Q: The target is an ABC transporter domain-containing protein, possibly just one domain of it: MIEFERVTKKYGNVIALDDVSLSLEKGKIIGVLGANGSGKSTFLKLIAGLVFPTKGKVLVDGMEVTRKISGKVAYLSELDAYYDSFTVQDMLEFYASQFSDFHKEKAHDILEFMEIQPDKKIRQLSKGGRGRAKIAFTLAREAPILLMDEPLSGLDPMVRESIVKGLISFVDLERQTIVMTTHEIDEVEPLLDEAIFLRDGKVAERVHVDELRETSRDSVVNRLKKIYKGEERP

The starting nanobody, numbered sequentially along its chain, is: QVQLVESGGGLVQSGDSLRLSCTASGRFVDLFAYGWYRQAPGKRRELVADIYLDDSTRYADSVKGRFTISRDNTKDTVYLQMNSLKPEDTAVYYCNAGAAGFGQEYWGKGTQVTVSS

The two are predicted to dock like this:
Amino acid sequence: MIEFERVTKKYGNVIALDDVSLSLEKGKIIGVLGANGSGKSTFLKLIAGLVFPTKGKVLVDGMEVTRKISGKVAYLSELDAYYDSFTVQDMLEFYASQFSDFHKEKAHDILEFMEIQPDKKIRQLSKGGRGRAKIAFTLAREAPILLMDEPLSGLDPMVRESIVKGLISFVDLERQTIVMTTHEIDEVEPLLDEAIFLRDGKVAERVHVDELRETSRDSVVNRLKKIYKGEERP
Amino acid sequence: QVQLVESGGGLVQSGDSLRLSCTASGRFVDLFAYGWYRQAPGKRRELVADIYLDDSTRYADSVKGRFTISRDNTKDTVYLQMNSLKPEDTAVYYCNAGAAGFGQEYWGKGTQVTVSS
Repeated sequence: MIEFERVTKKYGNVIALDDVSLSLEKGKIIGVLGANGSGKSTFLKLIAGLVFPTKGKVLVDGMEVTRKISGKVAYLSELDAYYDSFTVQDMLEFYASQFSDFHKEKAHDILEFMEIQPDKKIRQLSKGGRGRAKIAFTLAREAPILLMDEPLSGLDPMVRESIVKGLISFVDLERQTIVMTTHEIDEVEPLLDEAIFLRDGKVAERVHVDELRETSRDSVVNRLKKIYKGEERP
Repeated sequence: QVQLVESGGGLVQSGDSLRLSCTASGRFVDLFAYGWYRQAPGKRRELVADIYLDDSTRYADSVKGRFTISRDNTKDTVYLQMNSLKPEDTAVYYCNAGAAGFGQEYWGKGTQVTVSS
């Protein structure tokens, strides 16, 4: 469904992804994990068509990803641009104008669930309120692929819990695939079907989370620690 | 409303250079990725070049090495530098834009480029 074919992405002399090949199955929640600078955000941006690979290609349902992929993908960015005077309702109307698959009624249901009033200006929301609103607009898309770049970053535990509950309540895993990056591994691990560990722009390891726990009696956090310790013995 | 206005087209001779401009106005235009397309008489509109938010680029094979897409975000303007022009480059050139990941596309009205032998 999502395929990386020998993908390299460079920014000047910095290699963000280095010859990455893999396939992501439909209907899964997939974590892309690693330290800052490991290529996590670049990995998502390539699927979202926000950037173009230096070498190789990314495919969604057999079609090469370009800047015009948006009908297949809903993207939640760690950093958003908002106008000072926009209300939550104004932003909802904007998304409805930009995406034919945006469901206004679902957006209102999710905003109600998140306790966000549509007539509030974006600048009047707390950081947590803005995070909840961004999730609502993303989940109101009926796109088959949901991409979430650090959806929990910089938020307090109560806001993070509400976002996790929103994901459980409003995502249709029979029709939708989630690919997310996060540093909040403990909070998302129970949701993950698979984890992909990035290091220095390469796939260091890929695991099925249930098999990791059941067969190896290990955790995603512990596996990440092992990968970044760099212990190699003949 | 988002509007794209192309300029810089004209009549030139084979081998000449020409620079097209596309100025964007409206909400969220600084979040857009942009592209140049062209349409010759009786032909379908075809990609010429794309520029992404990180300034990475993609070119049609027929223009690689001759054309360069670039942008100046401080002016909300995208450029197409066309060098070593050929008669087969004769077309109406259109600016295309949209917020990457947002889906809605915008098109300019186009600017004519005519390359005589």

A: Every structure and binding verdict here comes from computation, not experiment.

Q: Round one is Y34F/E105D. Binder Tyr34 grazes target Arg67, while Glu105 in CDR3 lies against target Lys68 and forms a salt bridge with it. Is predicted binding increased, decreased or unchanged?

A: Essentially unchanged, so the starting sequence remains the working design. Phe34 is just as peripheral, and the shorter Asp105 still pairs with Lys68, suggesting that either acid can supply the charge.

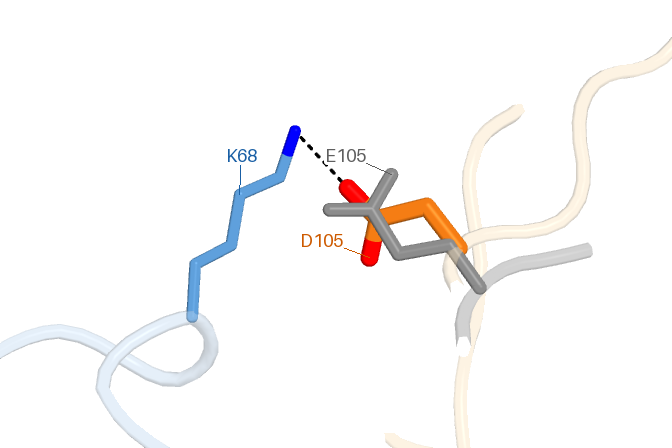
E105D beside target Lys68, with the old side chain gray, the new one orange and target residues blue. In every panel, a dashed line is a polar contact in that particular model; some don't hold up in repeat predictions, and the text doesn't count them.

Q: Next is A33L/R58Y. Ala33 in CDR1 touches target Arg67, and Arg58 in CDR2 rests on target Phe52 and Thr66. Does the model say this favours or disfavours binding?

A: It favours predicted binding, and both substitutions enter the working design. Leu33 stays against Arg67, Tyr58 keeps Phe52 but leaves Thr66, and binder Leu53 now meets target Leu50. Leucine may cover more of the arginine's hydrocarbon stem, and tyrosine may suit an aromatic neighbour, but their contributions cannot be separated.

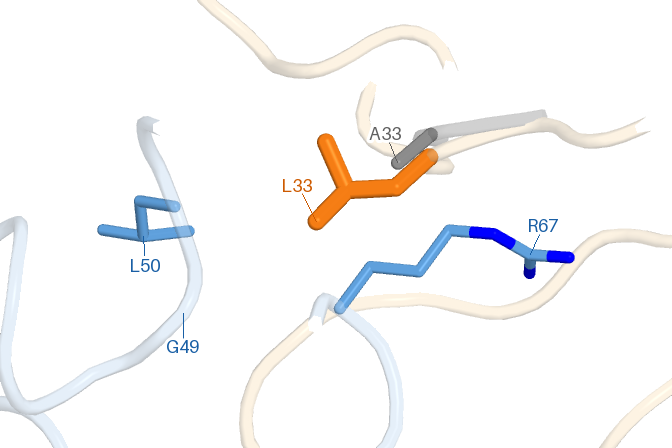
A33L with target Gly49, Leu50 and Arg67.

Q: Both A97D/F102W substitutions lie in CDR3. Ala97 skims target Arg67; Phe102 sits against target Gln98 and Phe99, its backbone hydrogen-bonded to target Ser70. Does the variant gain or lose predicted affinity?

A: It loses a great deal and is dropped. No reliable binding arrangement emerges, so there are no new contacts to interpret. Tryptophan could be too bulky, or the new acid could disturb the loop.

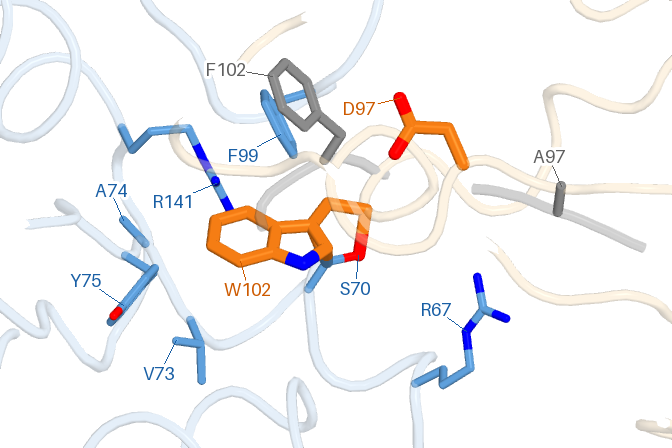
F102W and A97D amid target residues including Arg67, Ser70 and Phe99.

Q: In CDR1, Leu31 contacts target Leu79 and Leu33 contacts target Arg67. L31S/L33N: keep or toss, going by the predictions?

A: Toss; modelled binding worsens sharply. Asn33 still reaches Arg67, but Ser31 finds no lasting partner. Binder Phe28 also loses target Phe86 and Phe94, and binder Tyr52 loses target Leu50. Making both leucines polar probably weakens a wider patch of hydrophobic packing.

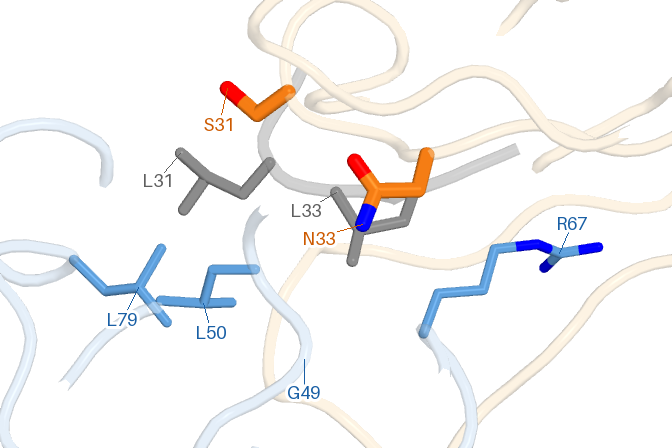
L33N and L31S with target Gly49, Leu50, Arg67 and Leu79.

Q: Tyr52 in CDR2 nestles among target Gly49, Leu50, Val51, Phe52, Thr66 and Arg67, and hydrogen-bonds to the Arg67 backbone. Tyr106 in CDR3 hydrogen-bonds to target Gln98. In the model, does Y52F/Y106W tighten or loosen the complex?

A: It loosens the modelled complex greatly, so we discard it. The new phenylalanine keeps most neighbours but loses Thr66 and the hydrogen bond. Trp106 makes no consistent contact, and CDR3's backbone bonds to Gln98 disappear. Either missing tyrosine hydroxyl could be responsible.

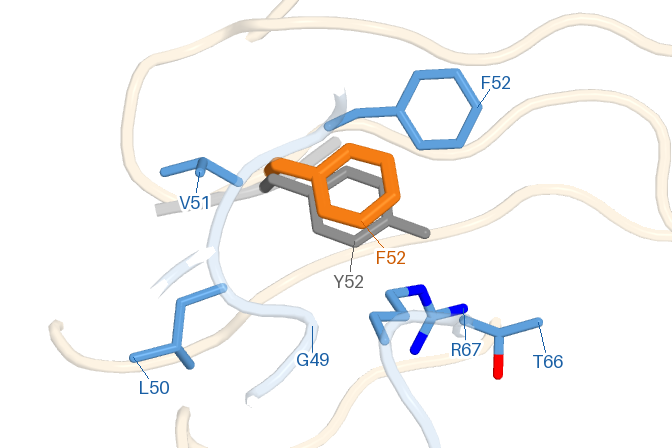
Y52F among target residues Gly49 to Phe52, Thr66 and Arg67.

Q: R27V/Y52N changes that same CDR2 tyrosine, along with Arg27 in CDR1, which leans on target Phe86. How would you describe the predicted impact on binding?

A: Strongly negative, most likely, and the working design stands. The model cannot place this variant with confidence. Asparagine can form hydrogen bonds but lacks tyrosine's reach and broad ring, a plausible cost, though Val27 may contribute too.

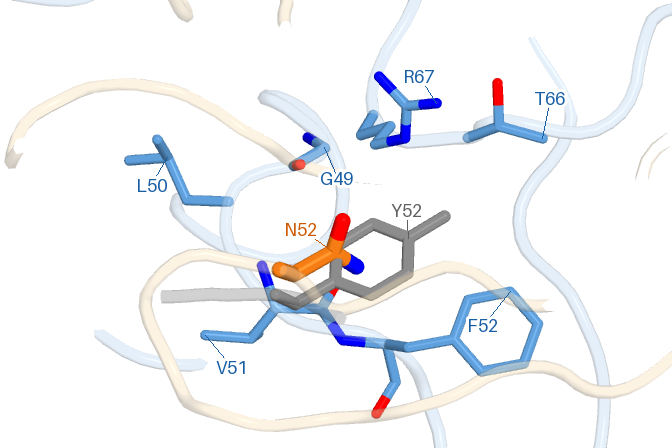
Y52N laid onto the working design's pose, near target Gly49 to Phe52, Thr66 and Arg67.

Q: Now G98N/E105D, in CDR3. Binder Gly98 only brushes target Arg67, and Glu105 forms its salt bridge with target Lys68. How do you classify the effect on computed binding?

A: Computed binding is increased, and both substitutions carry forward. Asn98 hydrogen-bonds to Arg67's backbone and side chain, while Asp105 preserves the salt bridge. Binder Gly103 switches its backbone bond from target Gln98 to Ser70, and binder Ala100 leaves target Leu50. Since E105D made little difference alongside Y34F, the new amide is the likelier source of the gain.

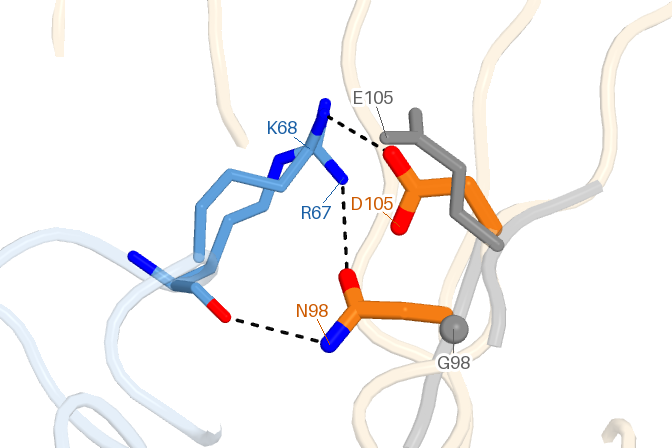
E105D and G98N beside target Arg67 and Lys68.

Q: Asp50 in CDR2 lies against target Arg67 in a salt bridge, and Tyr106 now only grazes target Gln98. Is D50P/Y106F expected to favour or disfavour binding?

A: It heavily disfavours binding in the model and is set aside. Pro50 scarcely reaches Arg67, and Phe106 remains marginal. Binder Tyr37 picks up a hydrogen bond to Arg67, but binder Asp54 and Asn96 lose theirs to target Tyr11 and Lys68, respectively. Losing the charge probably hurts, and proline may also distort the backbone.

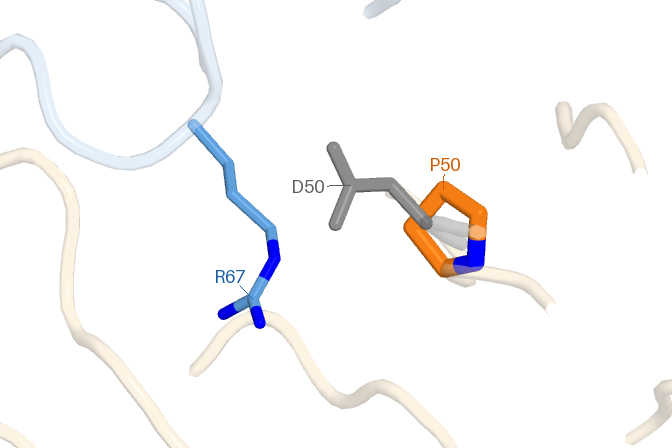
D50P beside target Arg67.

Q: Phe28 in CDR1 sits among target Tyr82, Tyr83 and Phe94. Asn96 in CDR3 hydrogen-bonds to target Arg67 and Lys68. With F28L/N96R, is predicted affinity gained or lost?

A: Lost, by a wide margin, so neither is adopted. The model settles on no dependable complex. Arginine would bring a long, positive side chain up to positive target residues, which could explain it, but this round alone cannot assign blame.

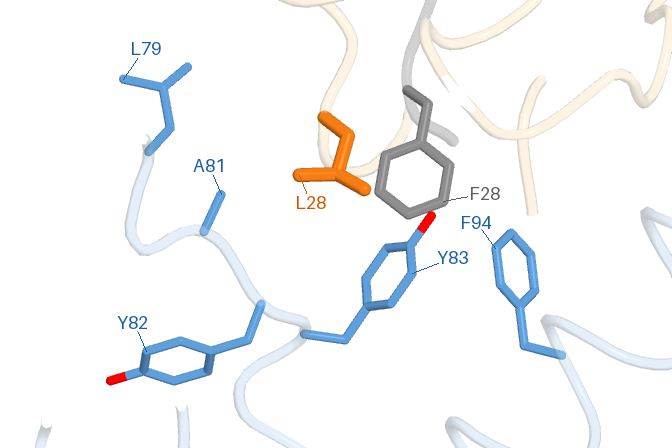
F28L with target Leu79, Ala81, Tyr82, Tyr83 and Phe94.

Q: Binder Leu31 now rests on target Tyr82, and Asn98 hydrogen-bonds to target Arg67. L31D/N98G: keep or toss, for modelled binding?

A: Toss; predicted binding worsens. Neither Asp31 nor Gly98 holds a stable contact, and the hydrogen bonds from binder Asp54 to target Tyr11 and binder Gly103 to target Ser70 vanish. Glycine has no amide side chain to offer Arg67, and aspartate, like serine earlier, seems a poor substitute for leucine's hydrophobic surface.

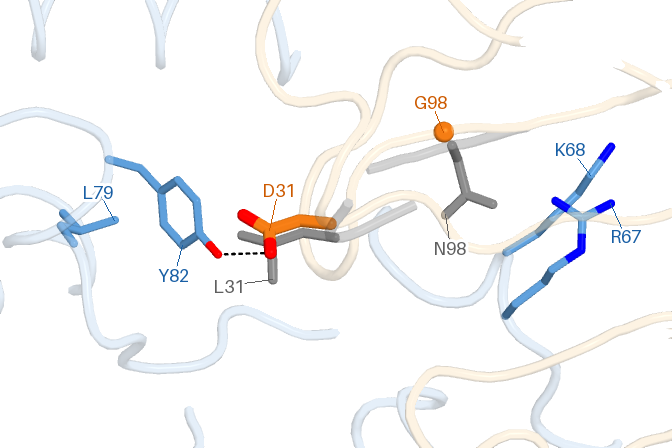
L31D and N98G with target Arg67, Lys68, Leu79 and Tyr82.

Q: F28H/Y52W changes binder Phe28, in the target's aromatic cluster, and binder Tyr52, which spans the target's Leu50 and Arg67 loops. Does the computed complex tighten or loosen?

A: It is predicted to loosen severely, and the variant is rejected. No trustworthy structure results. Histidine is more polar than phenylalanine, while tryptophan is larger than tyrosine and lacks its hydroxyl, so simply retaining rings appears insufficient.

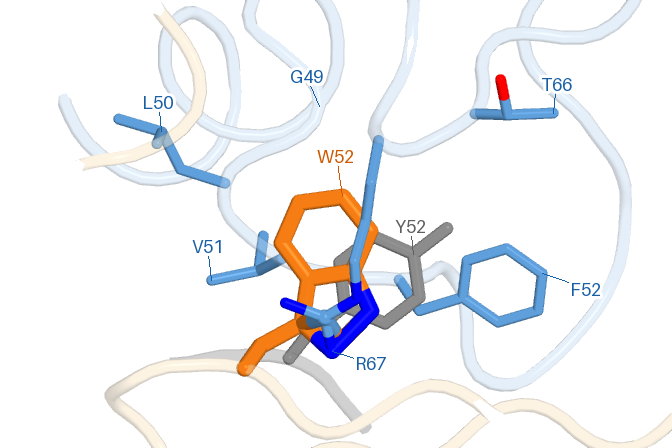
Y52W among target Gly49 to Phe52, Thr66 and Arg67.

Q: In CDR2, Asp54 forms a salt bridge with target Lys9, hydrogen-bonds to target Tyr11 and touches target Val51. Thr57 skims target Phe52. What impact on binding is expected from D54Q/T57W?

A: Very negative, most likely, so the working design stays. The binder's position becomes uncertain. Neutral glutamine cannot form the salt bridge, and tryptophan might crowd the loop; either could account for the result.

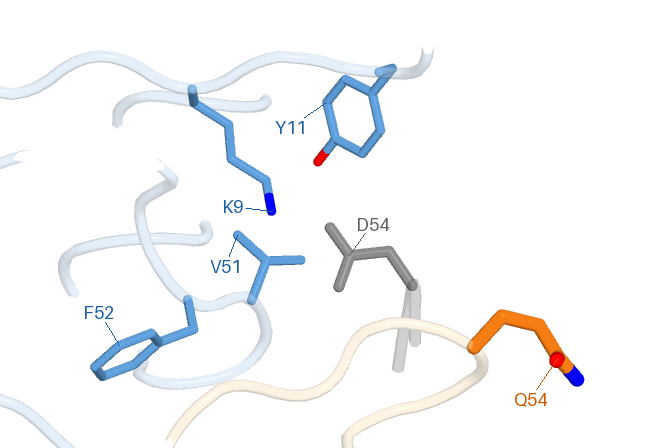
D54Q overlaid on the working design's pose, with target Lys9, Tyr11, Val51 and Phe52.

Q: Consider F28Y/G35I, both in CDR1. Phe28 contacts target Tyr82, Tyr83 and Phe94, while Gly35 makes only glancing contact with target Arg67. Increased, decreased or unchanged predicted binding?

A: Greatly decreased in the model, so it goes no further. Without a convincing placement, contacts cannot explain the result. The added hydroxyl may fit badly, or isoleucine may need room that glycine never required.

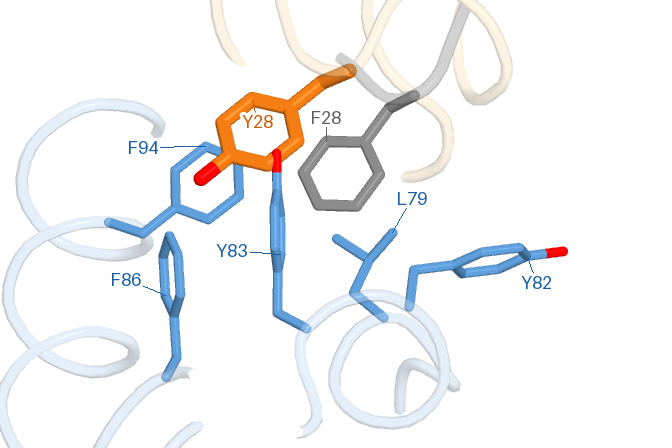
F28Y superimposed on the working design's pose, with target Leu79, Tyr82, Tyr83, Phe86 and Phe94.

Q: F28L/G103P changes Phe28, with those same aromatic neighbours, and Gly103 in CDR3, whose backbone hydrogen-bonds to target Ser70. Do the predictions favour or disfavour it?

A: They favour it, and both substitutions join the working design. Leu28 keeps Tyr83 and Phe94 but gives up Tyr82, and binder Arg27 gains Phe94. Pro103 trades the hydrogen bond for contact with target Gln98 and Phe99, perhaps also stiffening the loop. Neither earns sole credit, but leucine is evidently tolerated at 28, which points to N96R as the likelier problem in round nine.

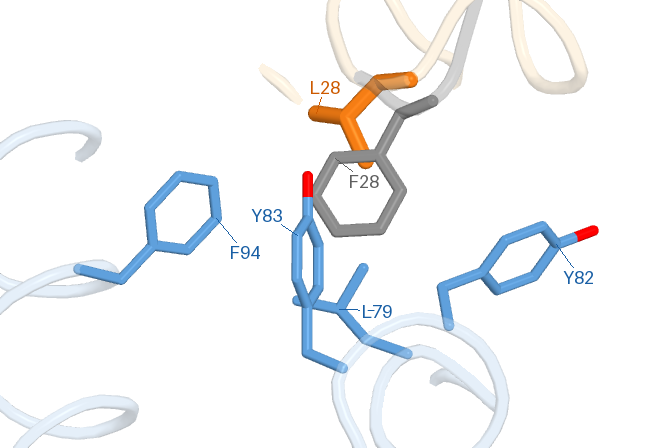
F28L with target Leu79, Tyr82, Tyr83 and Phe94.

Q: Binder Arg27 lies along target Tyr83 and Phe94, and binder Tyr52 retains its broad contacts and its bond to the target's Arg67 backbone. Does R27F/Y52L gain or lose computed affinity?

A: Computed affinity falls steeply, and the variant is dropped. Phe27 keeps only Phe94. Leu52 loses the hydrogen bond along with target Gly49 and Thr66, and binder Ser56 no longer bonds to target Lys9. Every replacement of Tyr52 fares badly, suggesting that both ring and hydroxyl matter, although each comes with another substitution.

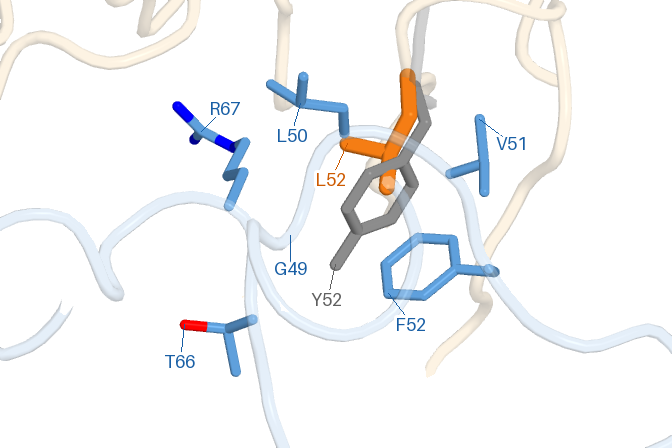
Y52L among target Gly49 to Phe52, Thr66 and Arg67.

Q: Which design comes out best overall?

A: The one from round fourteen, carrying F28L/A33L/R58Y/G98N/G103P/E105D. It is predicted to bind far better than the start, with a confidently modelled interface: QVQLVESGGGLVQSGDSLRLSCTASGRLVDLFLYGWYRQAPGKRRELVADIYLDDSTYYADSVKGRFTISRDNTKDTVYLQMNSLKPEDTAVYYCNANAAGFPQDYWGKGTQVTVSS

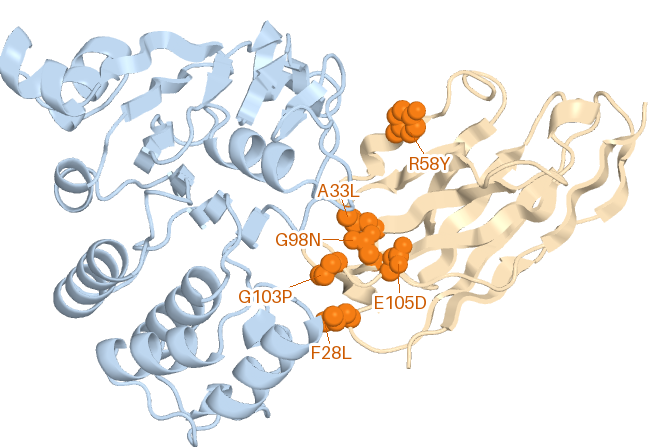
The whole final complex, with the target pale blue, the binder pale orange and side chains that differ from the start as orange spheres.

Q: What does this target want from a binder?

A: The predictions favour acids and hydrogen-bonding groups facing its positive residues: binder Asp50, Asn96 and Asn98 around target Arg67, Asp105 and Tyr37 at target Lys68, and Asp54 and Ser56 at target Lys9. Binder Tyr52 appears central, bridging the target's Leu50 and Arg67 loops, with Leu33, Leu53 and Tyr58 adding packing nearby.

They also favour hydrophobic side chains on the target's aromatic surface: binder Leu28 and Leu31 against target Tyr82, Tyr83 and Phe94, and binder Phe102 and Pro103 against target Gln98 and Phe99.

With the caution that all substitutions come in pairs, they argue against replacing binder Tyr52, removing the acids at 50 or 54, making 31 polar, putting a positive charge at 96, or adding bulk at 35, 57 or 102.